The target was a phage related protein from Lachnospiraceae.

Target sequence: MDSLQNVLESAGLPAQRGVYTGKKKPAAYYTFLRIMKNAAVNADDKRQGSREMYRVTLFSKADFEEQLEKTLEILEAAGYYINSVDTEEFETETGYWYVPITIEILKE

Starting antibody Fv, with heavy (HC) and light (LC) chains each numbered sequentially: VH: EVQLVESGGGVVQPGGSLRLSCVASGFTSSISIMNWVRQAPGKGLEWVAFVLLGSPFTYYAESVRGRFTISRDDSKNTVFLQMDSLRPEDTAIYYCAKQESQILRGRRRKTLKHWGQGTLVTVSS VL: QSALTQPASVSGSPGQSITISCTGTSSDVLGLRQVSWYRQHPGEAPKAIIFDVSYRPSGISNRFSGSKFGNTASLTISGLQAEDEADYYCAARVNPQILLFGGGTKVTVL

The predicted pose of the binder on its target:
């Protein structure tokens, strides 16, 4: 199973856990943070593995729609559920659009 | 406007191999999930595999895992299904289908909207 | 065989409404989040008629509607017409990677 960082970077943009700390931010990038980890509940008596939720944020100085679609396709192909895609916002101080995405995966 | 054309079907003996192809045209995105779905004569639909165009991600139904390999040629918008160790139960029409996805009110919604006309694979001794 | 159970056949007269059920055979909550329905006329490829439980692709008549309650999804065809005679399949995902189809329902218009 590929790490979330590797999955996101396969979409062609750098990804960093938490906040992006590089001196020069790329024109587009991801951040990600695990927001929950719970034991998986199963009616089959298989209480193995865990359910993990992440907040992934796509940042972009330019139009982000094509990259957002690519991001969602890649996350789903890697086995992540897309729980929500929040409304895009523009941060005037930095000049970036950002799109928060909440995702979930069941790990064994 | 999206068109999918399958080819490569035919008659083979058990244990043989075939390679199917699906040529896609008429869509504007460089990334897309492409699926193979099969239908045995007189039977229902069975999902077989997908590949994400523009990425190495692939996934297979348990019934074909280890025997079928899906691959792609990005320059030709073509998806391949290499079928090895074929069995009589693999006899089916094989469809290529493209997933369409959209975001409505914060939720991602998916369907297999575009289908080819299928190619027949017959495995008989 | 299929993790999604559909009746083998349903019939109705022109103008009537019919309903086709699709029930998950396990407690797979995510398997029914994005239930879709496909119609297949003989000799043709399947065509999507409902996605994500109740949404219609463009070009699909509003005579087709979908719903879900618990672990059962339903496709309703109102104002039944001769061209509705076909096989109908539900589909759902067990996880983001695995798509499952129901066994199919043959609709007959009497």
């Amino acid at each position: 199973m590929d790490s979330l960082q590797n999955v996101l970077e396969s979409a062609g943009l750098p990804a960093q856990r938490g906040v992006y700390t590089g001196k020069k931010k790329p024109a587009a990038y991801y951040t990600f943070l695990r927001i929950m980890k719970n034991a998986a509940v199963n009616a089959d008596d298989k209480r193995q593995g865990s359910r993990e939720m992440y907040r992934v944020t796509l940042f972009s100085k330019a139009d982000f729609e094509e990259q957002l679609e690519k991001t969602l396709e890649i996350l789903e192909a890697a086995g992540y559920y897309i729980n929500s895609v929040d409304t895009e916002e523009f941060e005037t101080e930095t000049g970036y659009w950002y799109v928060p995405i909440t995702i979930e995966i069941l790990k064994e | 406007e999206v068109q999918l054309v399958e080819s490569g079907g035919g008659v083979v003996q058990p244990g043989g191999s075939l390679r199917l192809s699906c040529v896609a045209s008429g869509f504007t995105s460089s990334i897309s999930i492409m699926n193979w779905v099969r239908q045995a004569p007189g039977k229902g639909l069975e999902w077989v595999a997908f590949v994400l165009l523009g990425s190495p991600f692939t996934y297979y139904a348990e019934s074909v895992r280890g025997r079928f390999t899906i691959s792609r040629d990005d320059s030709k918008n073509t998806v391949f299904l290499q079928m090895d160790s074929l069995r009589p139960e693999d006899t089916a029409i094989y469809y290529c289908a493209k997933q369409e996805s959209q975001i409505l009110r914060g939720r991602r919604r998916k369907t297999l909207k575009h289908w080819g006309q299928g190619t027949l694979v017959t495995v008989s001794s | 065989q299929s993790a999604l159970t559909q009746p083998a056949s349903v019939s109705g007269s022109p103008g009537q409404s019919i309903t086709i059920s699709c029930t998950g055979t396990s407690s797979d909550v995510l398997g029914l989040r994005q239930v879709s329905w496909y119609r297949q006329h003989p000799g043709e490829a399947p065509k999507a008629i409902i996605f994500d439980v109740s949404y219609r692709p463009s070009g699909i008549s509003n005579r087709f509607s979908g719903s879900k309650f618990g672990n059962t999804a339903s496709l309703t065809i109102s104002g039944l017409q001769a061209e509705d005679e076909a096989d109908y399949y539900c589909a759902a995902r067990v996880n983001p990677q695995i798509l499952l189809f129901g066994g199919g329902t043959k609709v007959t218009v009497l």

All structures and binding effects below are computed predictions, not measurements.

The first step changed HC serine 30 to isoleucine, HC isoleucine 33 to glutamate and LC leucine 30 to glutamine, and was predicted to be affinity-reducing. No reliable complex emerged. HC Ile33 had rested against target Glu73, so a glutamate there may have been repelled. The starting design remained the incumbent.

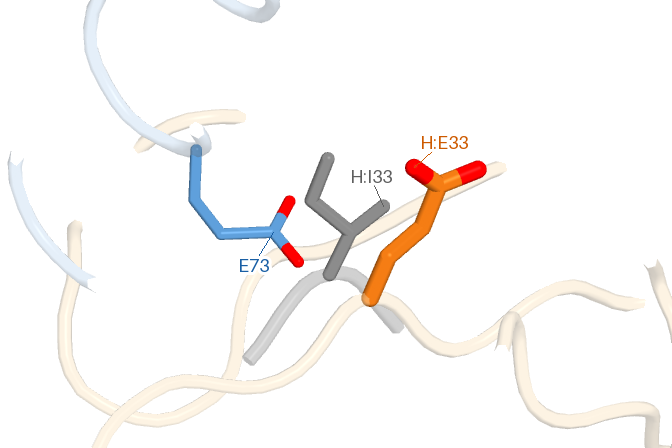
HC isoleucine 33 to glutamate, with the old side chain in gray, the new one in orange and target Glu73 in blue. The close-ups each come from a single predicted structure, whose polar contacts are dashed; the description keeps to bonds found in a majority of the models.

Edited by HC phenylalanine 57 to leucine, HC glycine 106 to alanine and LC proline 96 to aspartate, the binder was expected to bind far less strongly. It could not be placed with confidence. HC Phe57 had covered target Ile74, Ala77 and Ala78, while LC Pro96 had lain against target Glu76 and Gly79 through Tyr81. Reduced nonpolar coverage and acid meeting acid were both plausible costs.

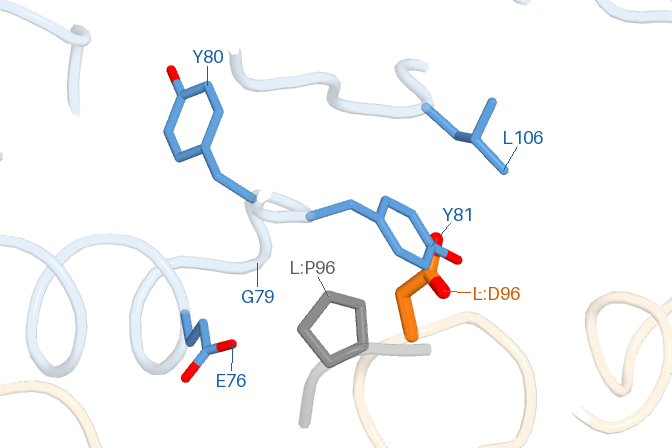
LC proline 96 to aspartate, overlaid on the earlier pose near target Glu76, Gly79, Tyr80 and Tyr81.

HC isoleucine 31 to valine, HC isoleucine 33 to leucine and HC serine 55 to alanine sent predicted binding sharply up. HC Val31 kept target Lys70 and Glu73 but released Ile74, which HC Ala55 now met, although the serine had made no lasting contact. HC Leu33 only grazed target Glu73. Elsewhere, HC Phe57 reached target Ser10, and HC Ser101 hydrogen-bonded to target Glu69. A methyl group suits a nonpolar neighbor, but no substitution could be credited alone. All three passed into the new incumbent.

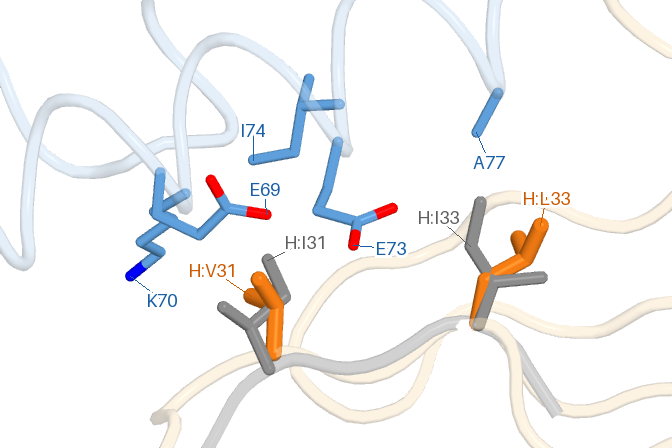
HC isoleucine 31 to valine and HC isoleucine 33 to leucine beside target Lys70, Glu73 and Ile74.

With HC leucine 33 to tyrosine, HC alanine 55 to valine and HC serine 101 to lysine, the modeled complex seemed more loosely bound. HC Tyr33 hydrogen-bonded to the backbone of target Ala77, HC Val55 kept target Ile74, and HC Lys101 formed a salt bridge with target Glu69. However, contacts with target Ser10, Glu66 and Val85 were lost, suggesting that the larger side chains unsettled the wider fit.

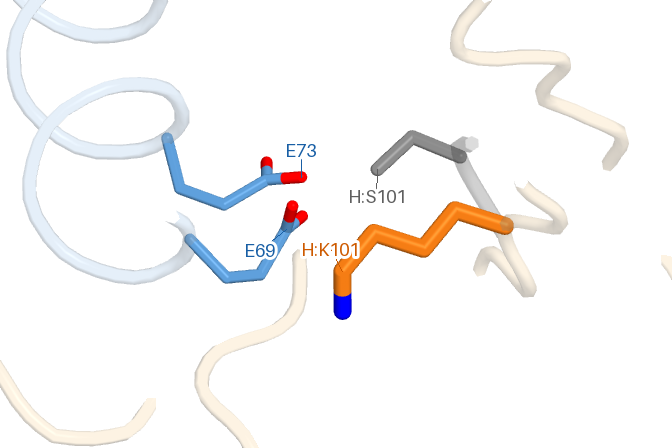
HC serine 101 to lysine beside target Glu69 and Glu73.

HC proline 56 to serine, HC serine 101 to tyrosine and LC leucine 30 to phenylalanine were predicted to disfavor complex formation. HC position 56 still had no stable partner, HC Tyr101 kept the hydrogen bond to target Glu69, and LC Phe30 met target Tyr81 more fully. Yet HC Ile103 left target Leu72 and Val85, and HC Gly106 lost its backbone bond to that valine, which probably outweighed any gain.

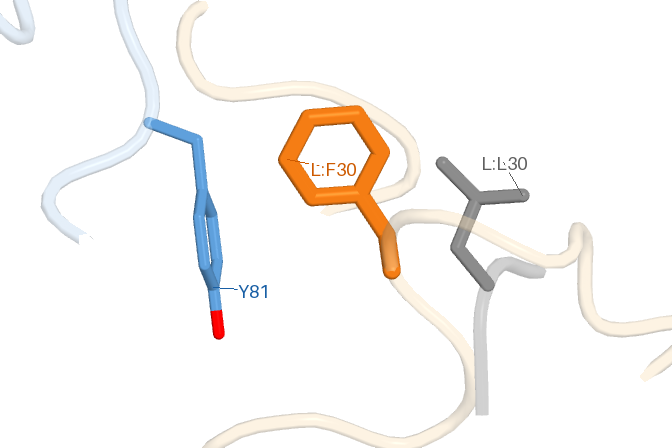
LC leucine 30 to phenylalanine near target Tyr81, with the old binder overlaid on the new pose.

The mutant carrying HC valine 31 to tryptophan, LC arginine 33 to isoleucine and LC asparagine 95 to glutamate was computed to be affinity-reducing. HC Trp31 traded target Glu73 for Glu69, LC Ile33 loosened contact with target Tyr81, and LC position 95 still only brushed that ring. HC Ser30 lost its hydrogen bond to target Glu66, perhaps displaced by its bulky new neighbor.

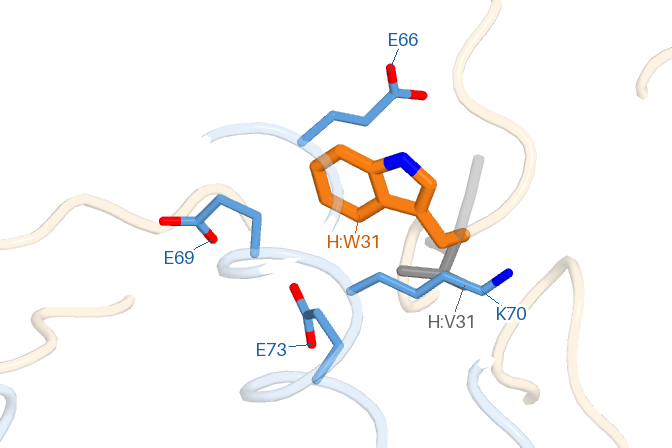
HC valine 31 to tryptophan among target Glu66, Glu69, Lys70 and Glu73.

After HC serine 30 to glycine, HC phenylalanine 50 to leucine and LC asparagine 95 to aspartate, the binder was expected to bind much less strongly. Its placement was uncertain. Glycine lacked the hydroxyl available to target Glu66, and leucine removed the ring that had met target Ala77; either loss could have mattered.

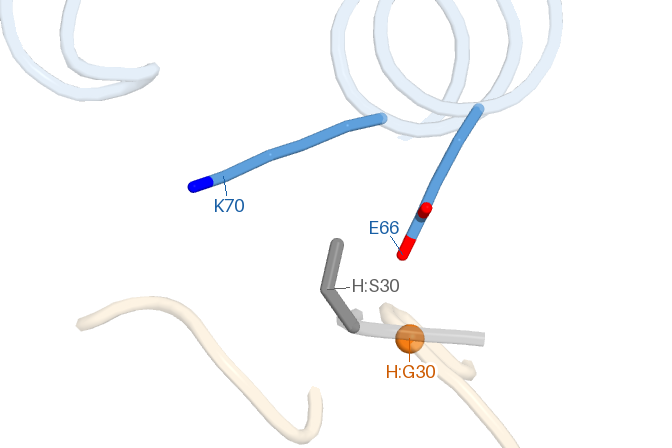
HC serine 30 to glycine near target Glu66 and Lys70.

HC isoleucine 103 to methionine, LC proline 96 to threonine and LC glutamine 97 to asparagine brought predicted binding down against the incumbent. HC Met103 retained target Val85 but lost Leu68 and Leu72. LC Thr96 gained a hydrogen bond to the backbone of target Glu76, while the shorter LC Asn97 lost the one to target Ala77. HC Gly106 also surrendered its backbone pairing, and new bonds elsewhere apparently failed to compensate.

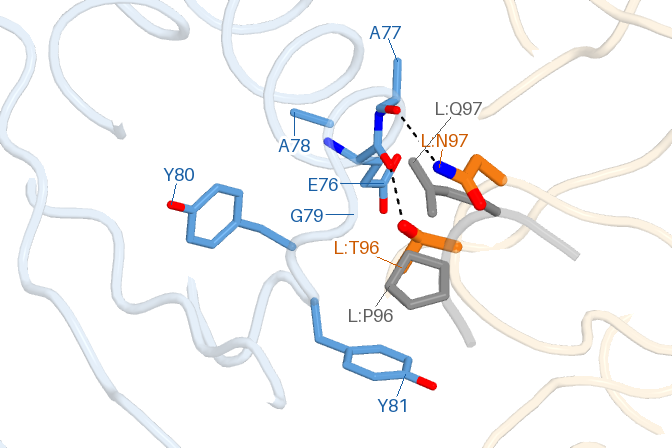
LC proline 96 to threonine and LC glutamine 97 to asparagine along target Glu76 through Tyr81.

With HC phenylalanine 50 to glutamate, HC serine 101 to leucine and LC arginine 33 to proline, the predicted complex seemed far looser. No dependable structure resulted. Possible causes included a charge beside nonpolar target Ala77, removal of a hydroxyl near target Glu69, and lost packing against target Tyr81.

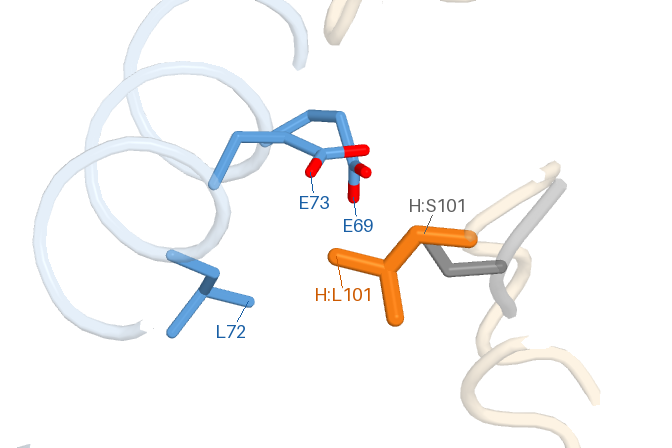
HC serine 101 to leucine, overlaid on the earlier pose near target Glu69, Leu72 and Glu73.

HC leucine 52 to lysine, HC phenylalanine 57 to valine and LC proline 96 to phenylalanine were predicted to strongly disfavor association. The binding geometry was unresolved. Both original HC residues had covered target Ile74, so adding charge and removing a ring probably suited that nonpolar patch poorly.

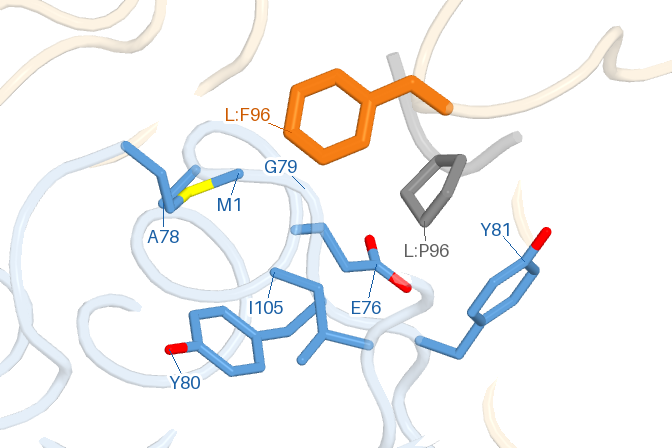
LC proline 96 to phenylalanine, overlaid on the earlier pose near target Gly79, Tyr80 and Tyr81.

The step combining HC leucine 33 to arginine, HC phenylalanine 57 to tyrosine and HC arginine 108 to tyrosine was predicted to be affinity-enhancing. HC Arg33 turned a glancing contact with target Glu73 into a salt bridge. HC Tyr57 preserved the ring's contacts and added a hydrogen bond to target Ser10. HC Tyr108 gave up salt bridges to target Glu69, Glu73 and Glu76, but lay against target Leu72, Glu76 and Ile82 and hydrogen-bonded to Glu73. HC Ser101 lost its bond to target Glu69, while the LC Val94 backbone gained one to target Tyr81. Relocating the positive charge may have preserved charge pairing while allowing better packing. This variant became the incumbent.

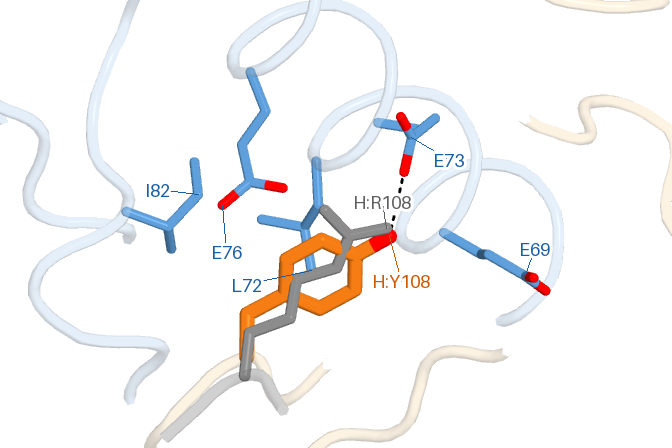
HC arginine 108 to tyrosine among target Glu69, Leu72, Glu73, Glu76 and Ile82.

Given HC phenylalanine 50 to serine, HC isoleucine 103 to proline and LC serine 27 to tyrosine, the binder was expected to bind far more weakly. It adopted no convincing pose. The HC substitutions presumably stripped nonpolar surface from target Ala77 and from the target's Leu68, Leu72 and Val85 cluster.

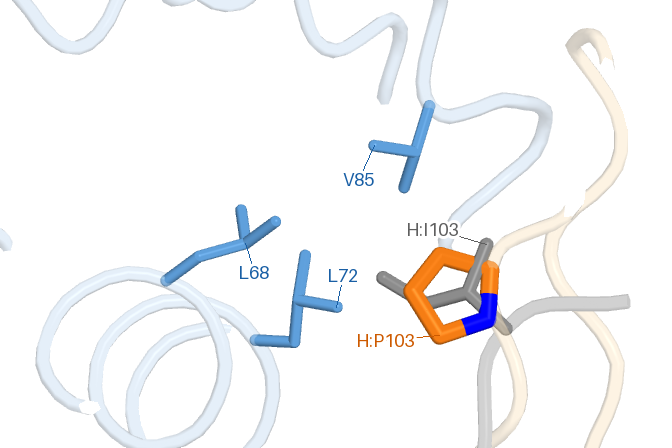
HC isoleucine 103 to proline beside target Leu68, Leu72 and Val85.

HC serine 30 to tyrosine, HC arginine 33 to glutamate and HC glutamine 99 to arginine drove predicted binding far below the incumbent's. HC Tyr30 touched target Glu66 without the former hydrogen bond, and HC Glu33 put a like charge beside target Glu73 in place of a salt bridge. New bridges from HC Arg99 to target Glu73 and Glu76 were apparently insufficient.

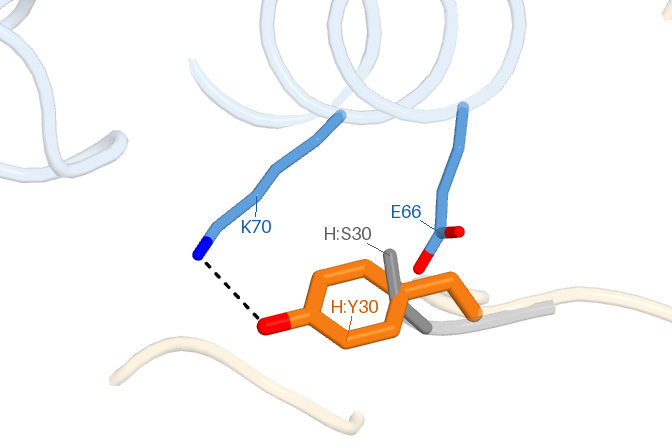
HC serine 30 to tyrosine near target Glu66 and Lys70.

With HC glycine 106 to phenylalanine, LC leucine 30 to isoleucine and LC glutamine 97 to tyrosine, the modeled complex seemed less tightly bound. HC Phe106 kept its backbone bond and reached target Asp86 and Thr87, and LC Ile30 retained target Tyr81. LC Tyr97 shifted its hydrogen bond from target Ala77 to Ala78, while HC Tyr57 lost packing against target Ser10. These contacts did not clearly explain the decline.

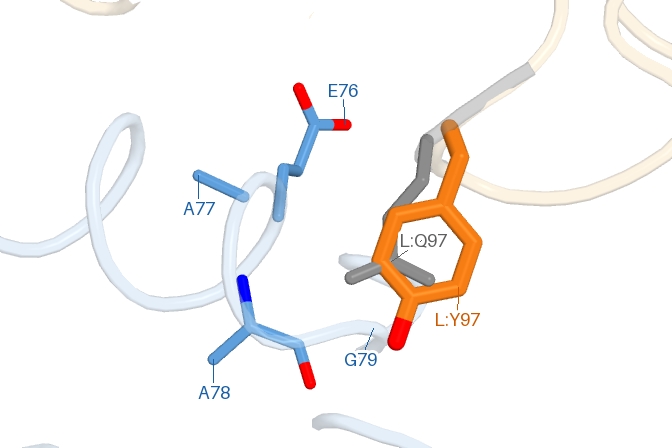
LC glutamine 97 to tyrosine beside target Glu76 through Gly79.

HC alanine 55 to isoleucine, HC tyrosine 108 to lysine and LC glutamine 97 to leucine were predicted to greatly disfavor complex formation. HC Ile55 added contact with target Lys70, and HC Lys108 bridged to target Glu73 and Glu76 but left Ile82. LC Leu97 lost the hydrogen bond to target Ala77, while HC Arg33 lost its salt bridge and HC Ser30 its hydrogen bond. The lysine may have competed with the arginine for one acid.

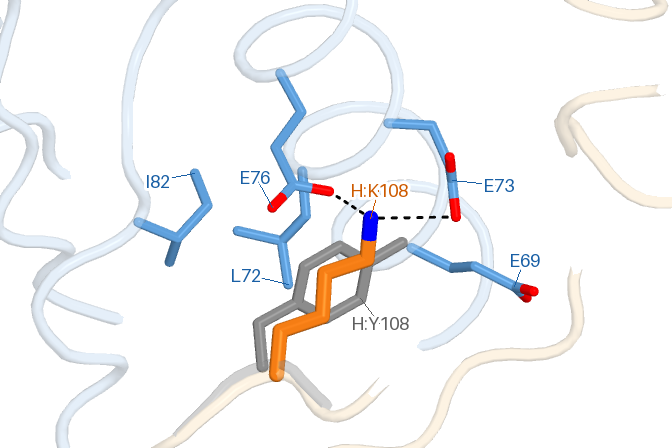
HC tyrosine 108 to lysine among target Leu72, Glu73, Glu76 and Ile82.

The best design thus came from the eleventh step. It carried HC Val31, Arg33, Ala55, Tyr57 and Tyr108 with an unchanged LC, had a confidently modeled interface, and was predicted to bind far better than the start.

Final sequence: VH: EVQLVESGGGVVQPGGSLRLSCVASGFTSSVSRMNWVRQAPGKGLEWVAFVLLGAPYTYYAESVRGRFTISRDDSKNTVFLQMDSLRPEDTAIYYCAKQESQILRGRYRKTLKHWGQGTLVTVSS VL: QSALTQPASVSGSPGQSITISCTGTSSDVLGLRQVSWYRQHPGEAPKAIIFDVSYRPSGISNRFSGSKFGNTASLTISGLQAEDEADYYCAARVNPQILLFGGGTKVTVL

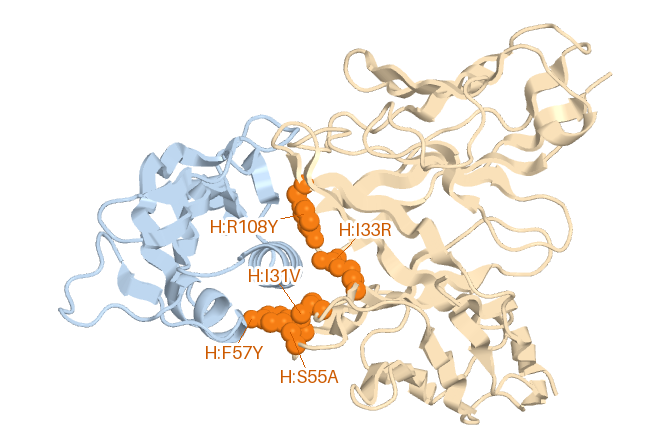
The final complex, with the target pale blue, the binder pale orange and side chains differing from the start as orange spheres.

Because substitutions came in groups, preferences at single positions remained inferences. Along the target's acidic helix, the predictions favored a small hydroxyl at HC 30 for Glu66, arginine at HC 33 for Glu73, and the retained lysine at HC 110 for Glu76. Around target Ile74, Ala77 and Ala78, they favored aromatic rings at HC 50 and 57, leucine at HC 52 and a small alanine at HC 55. Branched HC Ile103 and aromatic HC Tyr108 together covered target Leu68, Leu72, Ile82 and Val85, while HC Gly106 and LC Gln97 bonded to the target backbone and LC Pro96 fitted against target Gly79 through Tyr81. The predictions disfavored acids facing the target's glutamates, loss of either ring at HC 50 or 57, and added bulk at HC 31, 55 or 101, where new contacts tended to come at the expense of established ones.